Minibinder variants against a Bacteroidota mannan endo-1,4-beta-mannosidase

Target sequence: MKITEKARFSLIVCCMVAQAAVADLTPQTAALLNALKTISGKHILLGHQDATAYGVDWSAEPGKSDVKSTTGSYPAVYGWDVGHLEIGKSSNLDNVSFDSMRTRMIEAYERGGINTVSWHSTNPVNGSSAWDTTRYSVSEILPGGKHHDTLNDYLRRLAVFFSSLKTADGTPVPIIFRPFHEHTGSWFWWGAAFCTPQEYIALWQYTADYLRNESGLKNLLMAYSSSTIVTEANYLERYPGDDYVDIVGFDDYCMGNELSYKDRMVSSLRILTKIAADRNKVPAITETGYEQIPNPKWFTQVLYPTIKEYPIAWVLLWRNAINRPNHYYVPYPTHPAAEDFREFYRLQTILFEDGLTSLHIYQPTKP

Starting binder: MFTKEEQKKILKEAEEYYAEFIEKTKGKSDEDVFYARRELKNRIYDLQFALANDNSPDRFEEAYKSFLELVKKIQPFLR

This is the structural model for those sequences.
Amino acid sequence: MKITEKARFSLIVCCMVAQAAVADLTPQTAALLNALKTISGKHILLGHQDATAYGVDWSAEPGKSDVKSTTGSYPAVYGWDVGHLEIGKSSNLDNVSFDSMRTRMIEAYERGGINTVSWHSTNPVNGSSAWDTTRYSVSEILPGGKHHDTLNDYLRRLAVFFSSLKTADGTPVPIIFRPFHEHTGSWFWWGAAFCTPQEYIALWQYTADYLRNESGLKNLLMAYSSSTIVTEANYLERYPGDDYVDIVGFDDYCMGNELSYKDRMVSSLRILTKIAADRNKVPAITETGYEQIPNPKWFTQVLYPTIKEYPIAWVLLWRNAINRPNHYYVPYPTHPAAEDFREFYRLQTILFEDGLTSLHIYQPTKP
Amino acid sequence: MFTKEEQKKILKEAEEYYAEFIEKTKGKSDEDVFYARRELKNRIYDLQFALANDNSPDRFEEAYKSFLELVKKIQPFLR
Repeated sequence: MKITEKARFSLIVCCMVAQAAVADLTPQTAALLNALKTISGKHILLGHQDATAYGVDWSAEPGKSDVKSTTGSYPAVYGWDVGHLEIGKSSNLDNVSFDSMRTRMIEAYERGGINTVSWHSTNPVNGSSAWDTTRYSVSEILPGGKHHDTLNDYLRRLAVFFSSLKTADGTPVPIIFRPFHEHTGSWFWWGAAFCTPQEYIALWQYTADYLRNESGLKNLLMAYSSSTIVTEANYLERYPGDDYVDIVGFDDYCMGNELSYKDRMVSSLRILTKIAADRNKVPAITETGYEQIPNPKWFTQVLYPTIKEYPIAWVLLWRNAINRPNHYYVPYPTHPAAEDFREFYRLQTILFEDGLTSLHIYQPTKP
Repeated sequence: MFTKEEQKKILKEAEEYYAEFIEKTKGKSDEDVFYARRELKNRIYDLQFALANDNSPDRFEEAYKSFLELVKKIQPFLR
């Protein structure tokens, strides 16, 4: 009797702990996830990295965006990066102040836009950049590793920033967090050449559990994104599990050969959208573009025909750098591709912020 | 013009070059090394897709030419 009661109590406690590890979402975050699933297959949202932080030949001008200057609308999806936040810097790796980033993210949410956040994390083993591919960095920051305390410090600083993203009335701003991205390519310290599938999965799961469960953040959706997808098995090898992923995505860029770009994109999109349907996830192109946009018809003649038949929720164009001439992915008003980008904006399938705002994506649907 | 067997050998050699490039550039963090790694991987994807798509042997030759041109450009990073 006493032994039986202790065994029953232990089982009940284990079950409750397992259920408690599944995070509840704020109403606004749950509404966002549901809206993205509804949008997929009907519309494709246009995204832009650092859209309101800076652009070609401008920086820190309130309300400015090269997307808006060219088309009249902000992007629907706003990309941000929190690299260097983890080491207590006041600005990210691209000199965007975290105080300004918070303000701009709240403003984007209040307009009805969507925020997504990548993390070009400092290498936790040696304090160098995300591109420092020192061996064993992932294994040394996992529980029991020599540098595990550094990972906890990193995640604590991320959690503080994410918890600070609130409207004036205290509403937490929903965030799509995309850590450890492009891992199949091996140019970051978390890349496939530098850790096992099990180590990558453990790092992802630990990060998600820390932010959602230990820190209690209920405004996060998690995006798992690779480089080009060659096979389903290769994409799923490091997949951290359905309880740890809300969005599946990939990054790929046009690099001069548009036909090769289309082939890679179609291969990736076919595999990605099957995985998303099978697992009830939101599929997205989490980064793409054609640096300097040397084809003035690229948006309507290359990008749109490539993506239009796939039920993805968004496509995000990379940043328009201020201090790097020729490093931009969205036209400014006088660019040779600007009129093509305006045509792209007018396509019924494509939604910028003004089209997204009319869908009221942060309001729960009526029961 | 490459036979299918020659194409498979070329792809394997390109994959081996990529693995060596990653190993020999480990610990380097400058932006040019990052772009070299990413461009190299994308050329390998182009070879893979051209080999798998049996309809265009000219596509494989163009992908291989592009791969070799990239190797020439990035060779200095291995010094």

All structures and binding outcomes described here were predicted by computation, and none was measured.

1. F34L was predicted to bind far worse than the starting design, which remained the parent. Phe34, in binder helix 2, had rested against target Trp131 and Trp187, and with leucine the binder could not be placed reliably. These loop tryptophans probably need a broad aromatic partner.

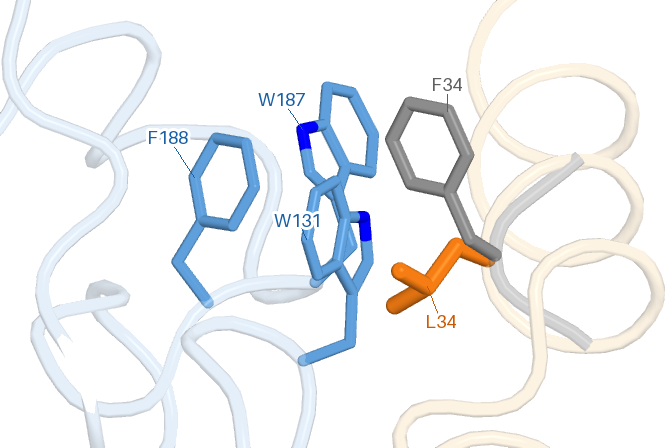
F34L laid onto the parent's pose near target Trp131, Trp187 and Phe188, with the old side chain gray, the new one orange and target residues blue. Only one of the repeated predictions is pictured each time, with dashes for its possible hydrogen bonds; the text goes by what most predictions agree on, which may be fewer bonds.

2. N42S ranked higher and became the parent. Both side chains lay against target Met255 from helix 2. Elsewhere, binder Phe34 gained contact with target Phe188, while binder Tyr18 lost its hydrogen bond to the backbone of target Gly185. The smaller serine may have let the helix settle closer to the aromatic patch.

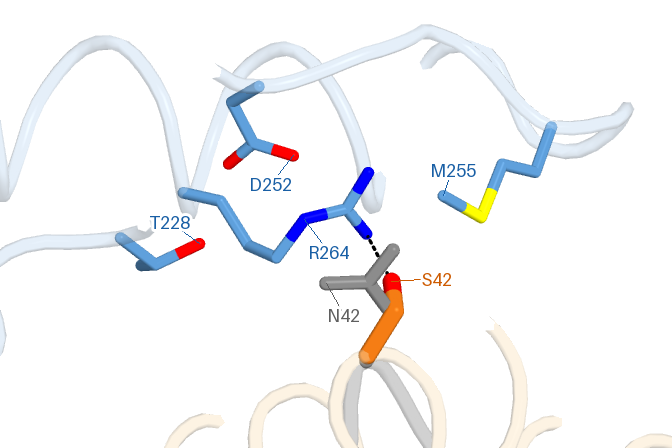
N42S with target Thr228, Asp252, Met255 and Arg264.

3. Y35F+R43Y made predicted binding much weaker. Removing the hydroxyl of binder Tyr35 removed its hydrogen bond to target Arg324. Binder Arg43 had only grazed target Met255, and its replacement found no lasting partner. Binder Ser42 also left Met255, although binder Tyr45 gained a hydrogen bond to target Ser227. The missing hydroxyl is a plausible cause, but neither mutation was tried alone.

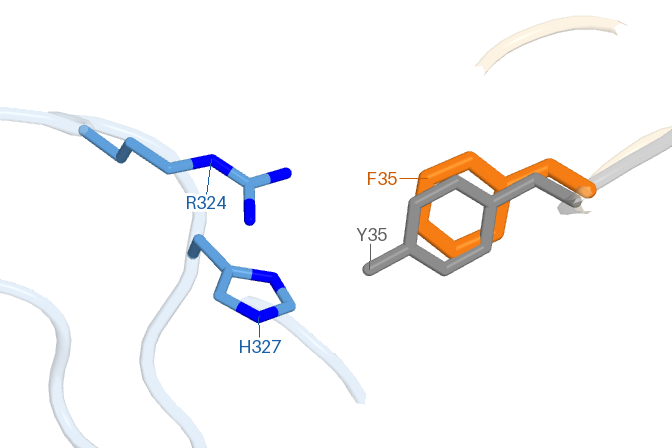
Y35F with target Arg324 and His327.

4. Y45R+E62K was strongly disfavored by the calculation. Binder Tyr45 had covered target Thr228, Val230 and Arg264, whereas Glu62, in binder helix 3, had no consistent contact. The variant gave no trustworthy complex. Trading a ring for a positive charge beside Arg264 could cost packing and add repulsion, though the charge reversal at 62 may also have mattered.

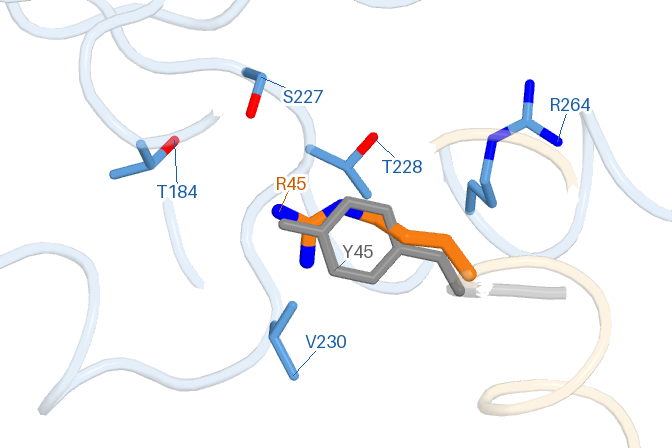
Y45R with target Thr184, Ser227, Thr228, Val230 and Arg264.

5. D46A+F49Y ranked far lower than the parent. Binder Asp46 had formed a salt bridge with target Arg264, and binder Phe49 had leaned on target Thr228, Arg264 and Ser267. Alanine cannot pair with a charge, and tyrosine adds a hydroxyl that needs room and a partner. With the variant's placement uncertain, either could have been responsible.

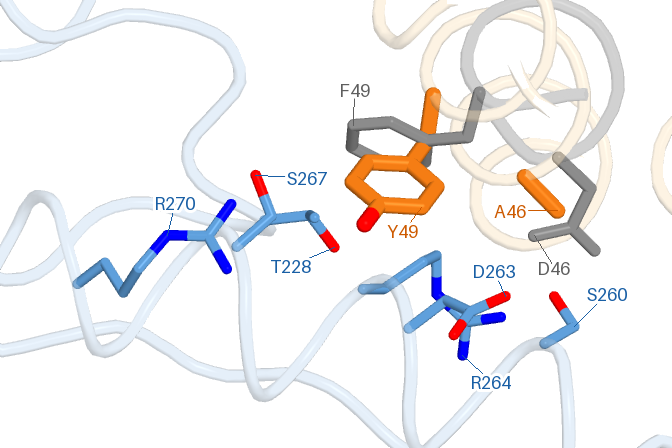
D46A+F49Y with target Thr228, Ser260, Asp263, Arg264, Ser267 and Arg270.

6. With E31Q+R38W, predicted binding was weaker. Binder Glu31 had been paired with target Arg324, but the neutral glutamine merely brushed target Trp131. Binder Trp38 met the same target residues as the arginine had: Trp187, Tyr253 and Met255. Binder Phe34 lost target Phe188, and binder Tyr45 gained a hydrogen bond to target Ser227. The broken salt bridge is the simplest explanation, although the tryptophan's bulk cannot be excluded.

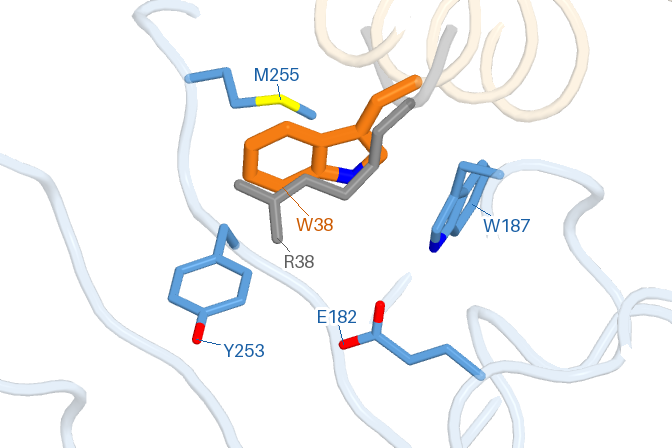
R38W with target Glu182, Trp187, Tyr253 and Met255.

7. R43S+E62M was predicted to bind worse. Serine gave up the faint contact between binder Arg43 and target Met255, and binder position 62 had no stable partner before or after. The contacts did not explain the result.

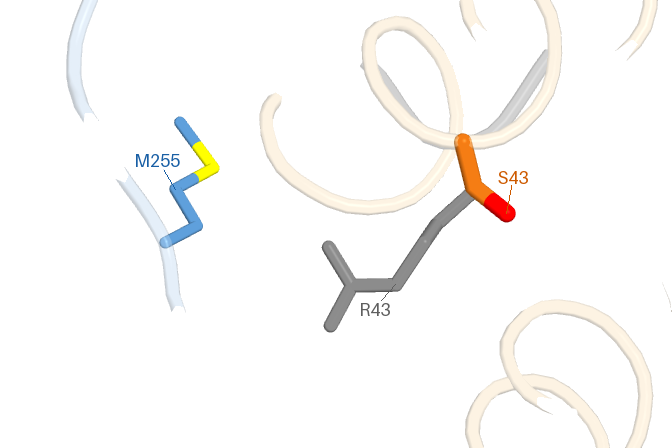
R43S with target Met255.

8. R37I+R59N ranked much lower. Arg37, in binder helix 2, had hydrogen-bonded to target Thr133 and lain against target Trp187, while Arg59, in binder helix 3, had formed a salt bridge with target Asp263. No dependable binding mode emerged for the variant. Isoleucine's side chain cannot donate a hydrogen bond and asparagine has no charge, so both changes may have contributed.

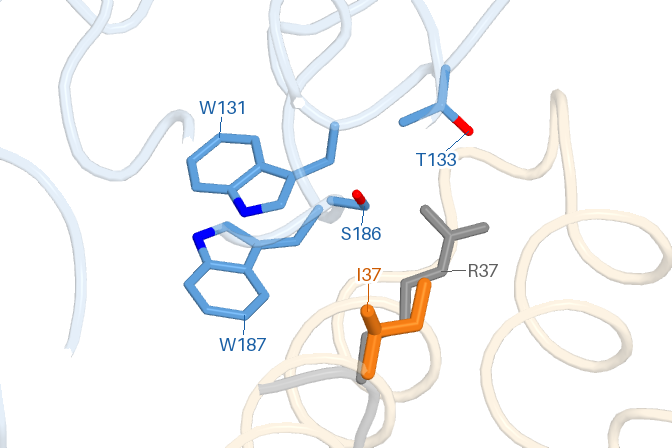
R37I with target Trp131, Thr133, Ser186 and Trp187.

9. Q48M+A63L was predicted to bind far better, and both mutations joined N42S in the parent. Binder Gln48 had scarcely reached target Val230, whereas methionine packed against it, a suitable pairing of nonpolar side chains. Leu63, in binder helix 3, came lightly against target Asn257 and Ser260. Farther off, target Trp131 gained hydrogen bonds with binder Ser29 and Arg37 and contact with binder Glu31. The salt bridge from binder Arg59 to target Asp263 disappeared, suggesting that it was dispensable here. Better coverage of Val230 is a likely contributor, but the two mutations were not separated.

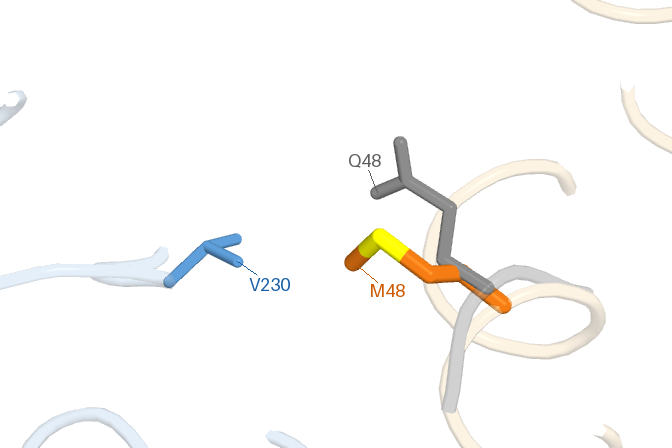
Q48M with target Val230.

10. For E31K+E39Q, predicted binding was far weaker than for the new parent. Binder Lys31 still lay on target Trp131, but the salt bridge to target Arg324 was gone. Binder position 39 skimmed target Met255 with either residue. Among other shifts, binder Ser29 and Arg37 lost their hydrogen bonds to Trp131, and binder Tyr45 drew away from target Arg264. Together with variant 6, this suggested that Arg324 prefers an acid at binder position 31, though each variant carried a second mutation.

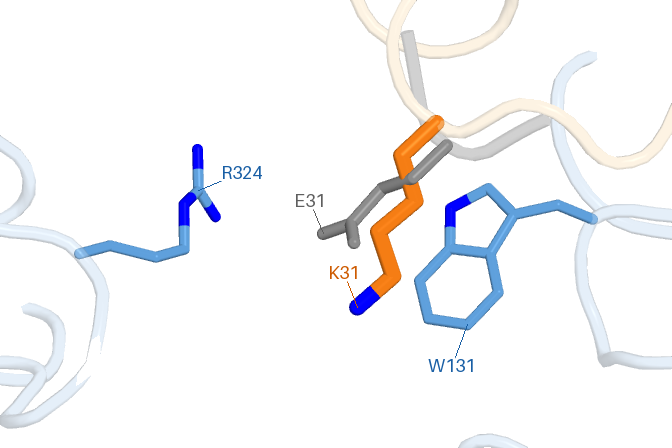
E31K with target Trp131 and Arg324.

11. D30N was disfavored. Asp30, in the binder loop before helix 2, had a marginal contact with target Trp131 that asparagine did not keep. Binder Arg37 switched a hydrogen bond from the backbone of Trp131 to that of target Ser186. These small shifts offered no clear reason for the drop.

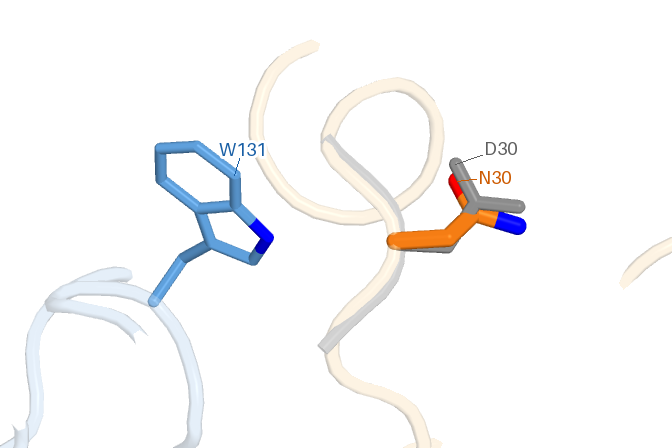
D30N with target Trp131.

12. D30T+F49I was favored by the calculation and carried forward. Binder Ile49 stayed against target Arg264 and Ser267 and exchanged target Thr228 for Val230, a good match for a branched aliphatic group. Binder Asp46 added packing with Arg264, and binder Tyr45 and Arg37 gained hydrogen bonds to target Ser227 and the Ser186 backbone, respectively. Binder Thr30, like the asparagine before it, held no persistent contact, and some contacts with target Trp131 and Phe188 faded. This pattern hinted at isoleucine as the useful change, without isolating it.

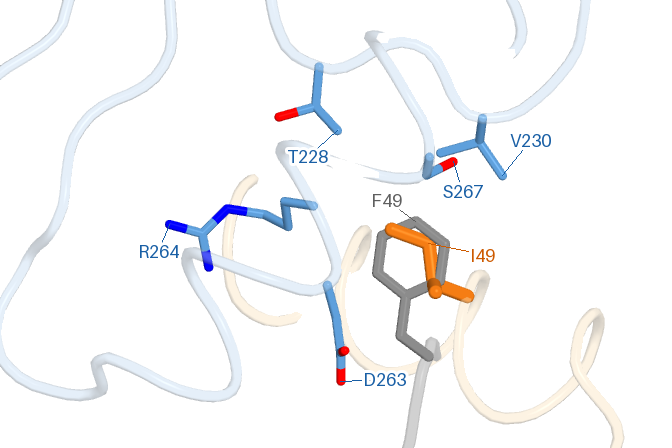
F49I with target Thr228, Val230, Asp263, Arg264 and Ser267.

13. K41L ranked far below the updated parent. Like binder Lys41, the leucine touched target Trp187, but the binder adopted a different pose. Lysine can lay its long chain along an indole ring and offer it a positive charge, so reach or charge may have mattered more than added hydrophobicity.

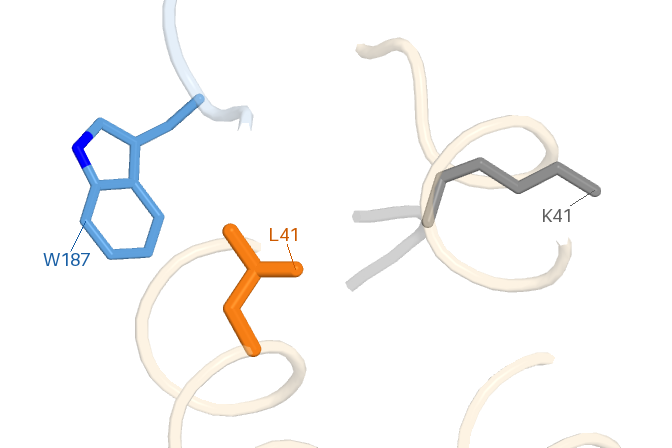
K41L with target Trp187, the parent laid onto the variant's pose.

14. A52L+S66L was predicted to bind much worse. Neither binder Ala52 nor Ser66 had engaged the target steadily. Binder Leu52 reached target Val230 in an altered binding orientation, while Leu66 remained without a partner. More bulk near Val230 may have competed with the existing packing, though an effect of Leu66 on the binder's fold is also possible.

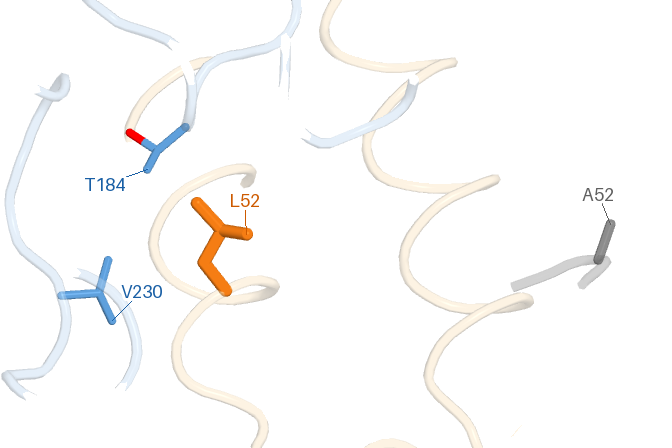
A52L with target Thr184 and Val230, the parent laid onto the variant's pose.

15. D46S greatly weakened predicted binding. Binder Asp46 had both packed against target Arg264 and formed a salt bridge with it, and the serine variant had no convincing placement. This single mutation supported what variant 5 had suggested: a small neutral residue cannot stand in for the carboxylate.

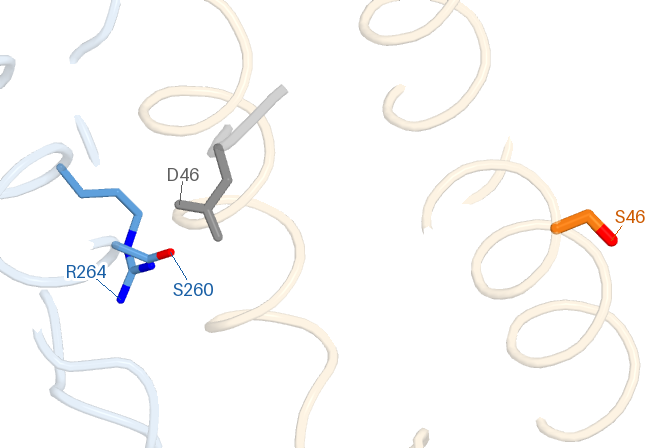
D46S laid onto the parent's pose, with target Ser260 and Arg264.

Variant 12 was the best design overall. It carried D30T+N42S+Q48M+F49I+A63L, ranked far above the start and had a confidently predicted interface.

Final binder: MFTKEEQKKILKEAEEYYAEFIEKTKGKSTEDVFYARRELKSRIYDLMIALANDNSPDRFEELYKSFLELVKKIQPFLR

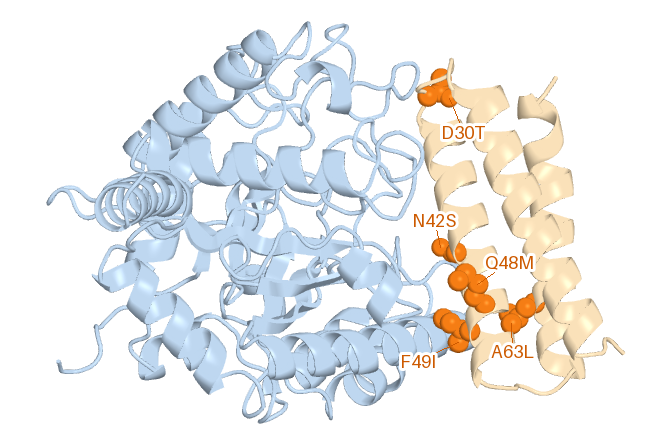
The final complex, with the target pale blue, the binder pale orange and side chains that differ from the start as orange spheres.

The predictions favored an interface carried by binder helix 2, with an acid toward each end: Glu31 for target Arg324 and Asp46 for target Arg264. The target loops bearing Trp131 and Trp187 were best served by an aromatic residue at binder position 34 and long basic side chains at 37 and 41. A small serine was preferred at 42. The target surface around Val230 and Arg264 suited binder Tyr45 alongside nonpolar Met48 and Ile49. From helix 3, binder Arg59 met target Leu259, Ser260 and, once again, Asp263.

The calculation most directly disfavored leucine at binder positions 34 and 41, loss of the acid at 46 and, less severely, asparagine at 30. Paired mutations also argued, with less certainty, against removing or reversing the charge at 31, dropping the hydroxyl at 35, replacing Arg37 with isoleucine, placing a positive charge at 45 or adding bulk at 52.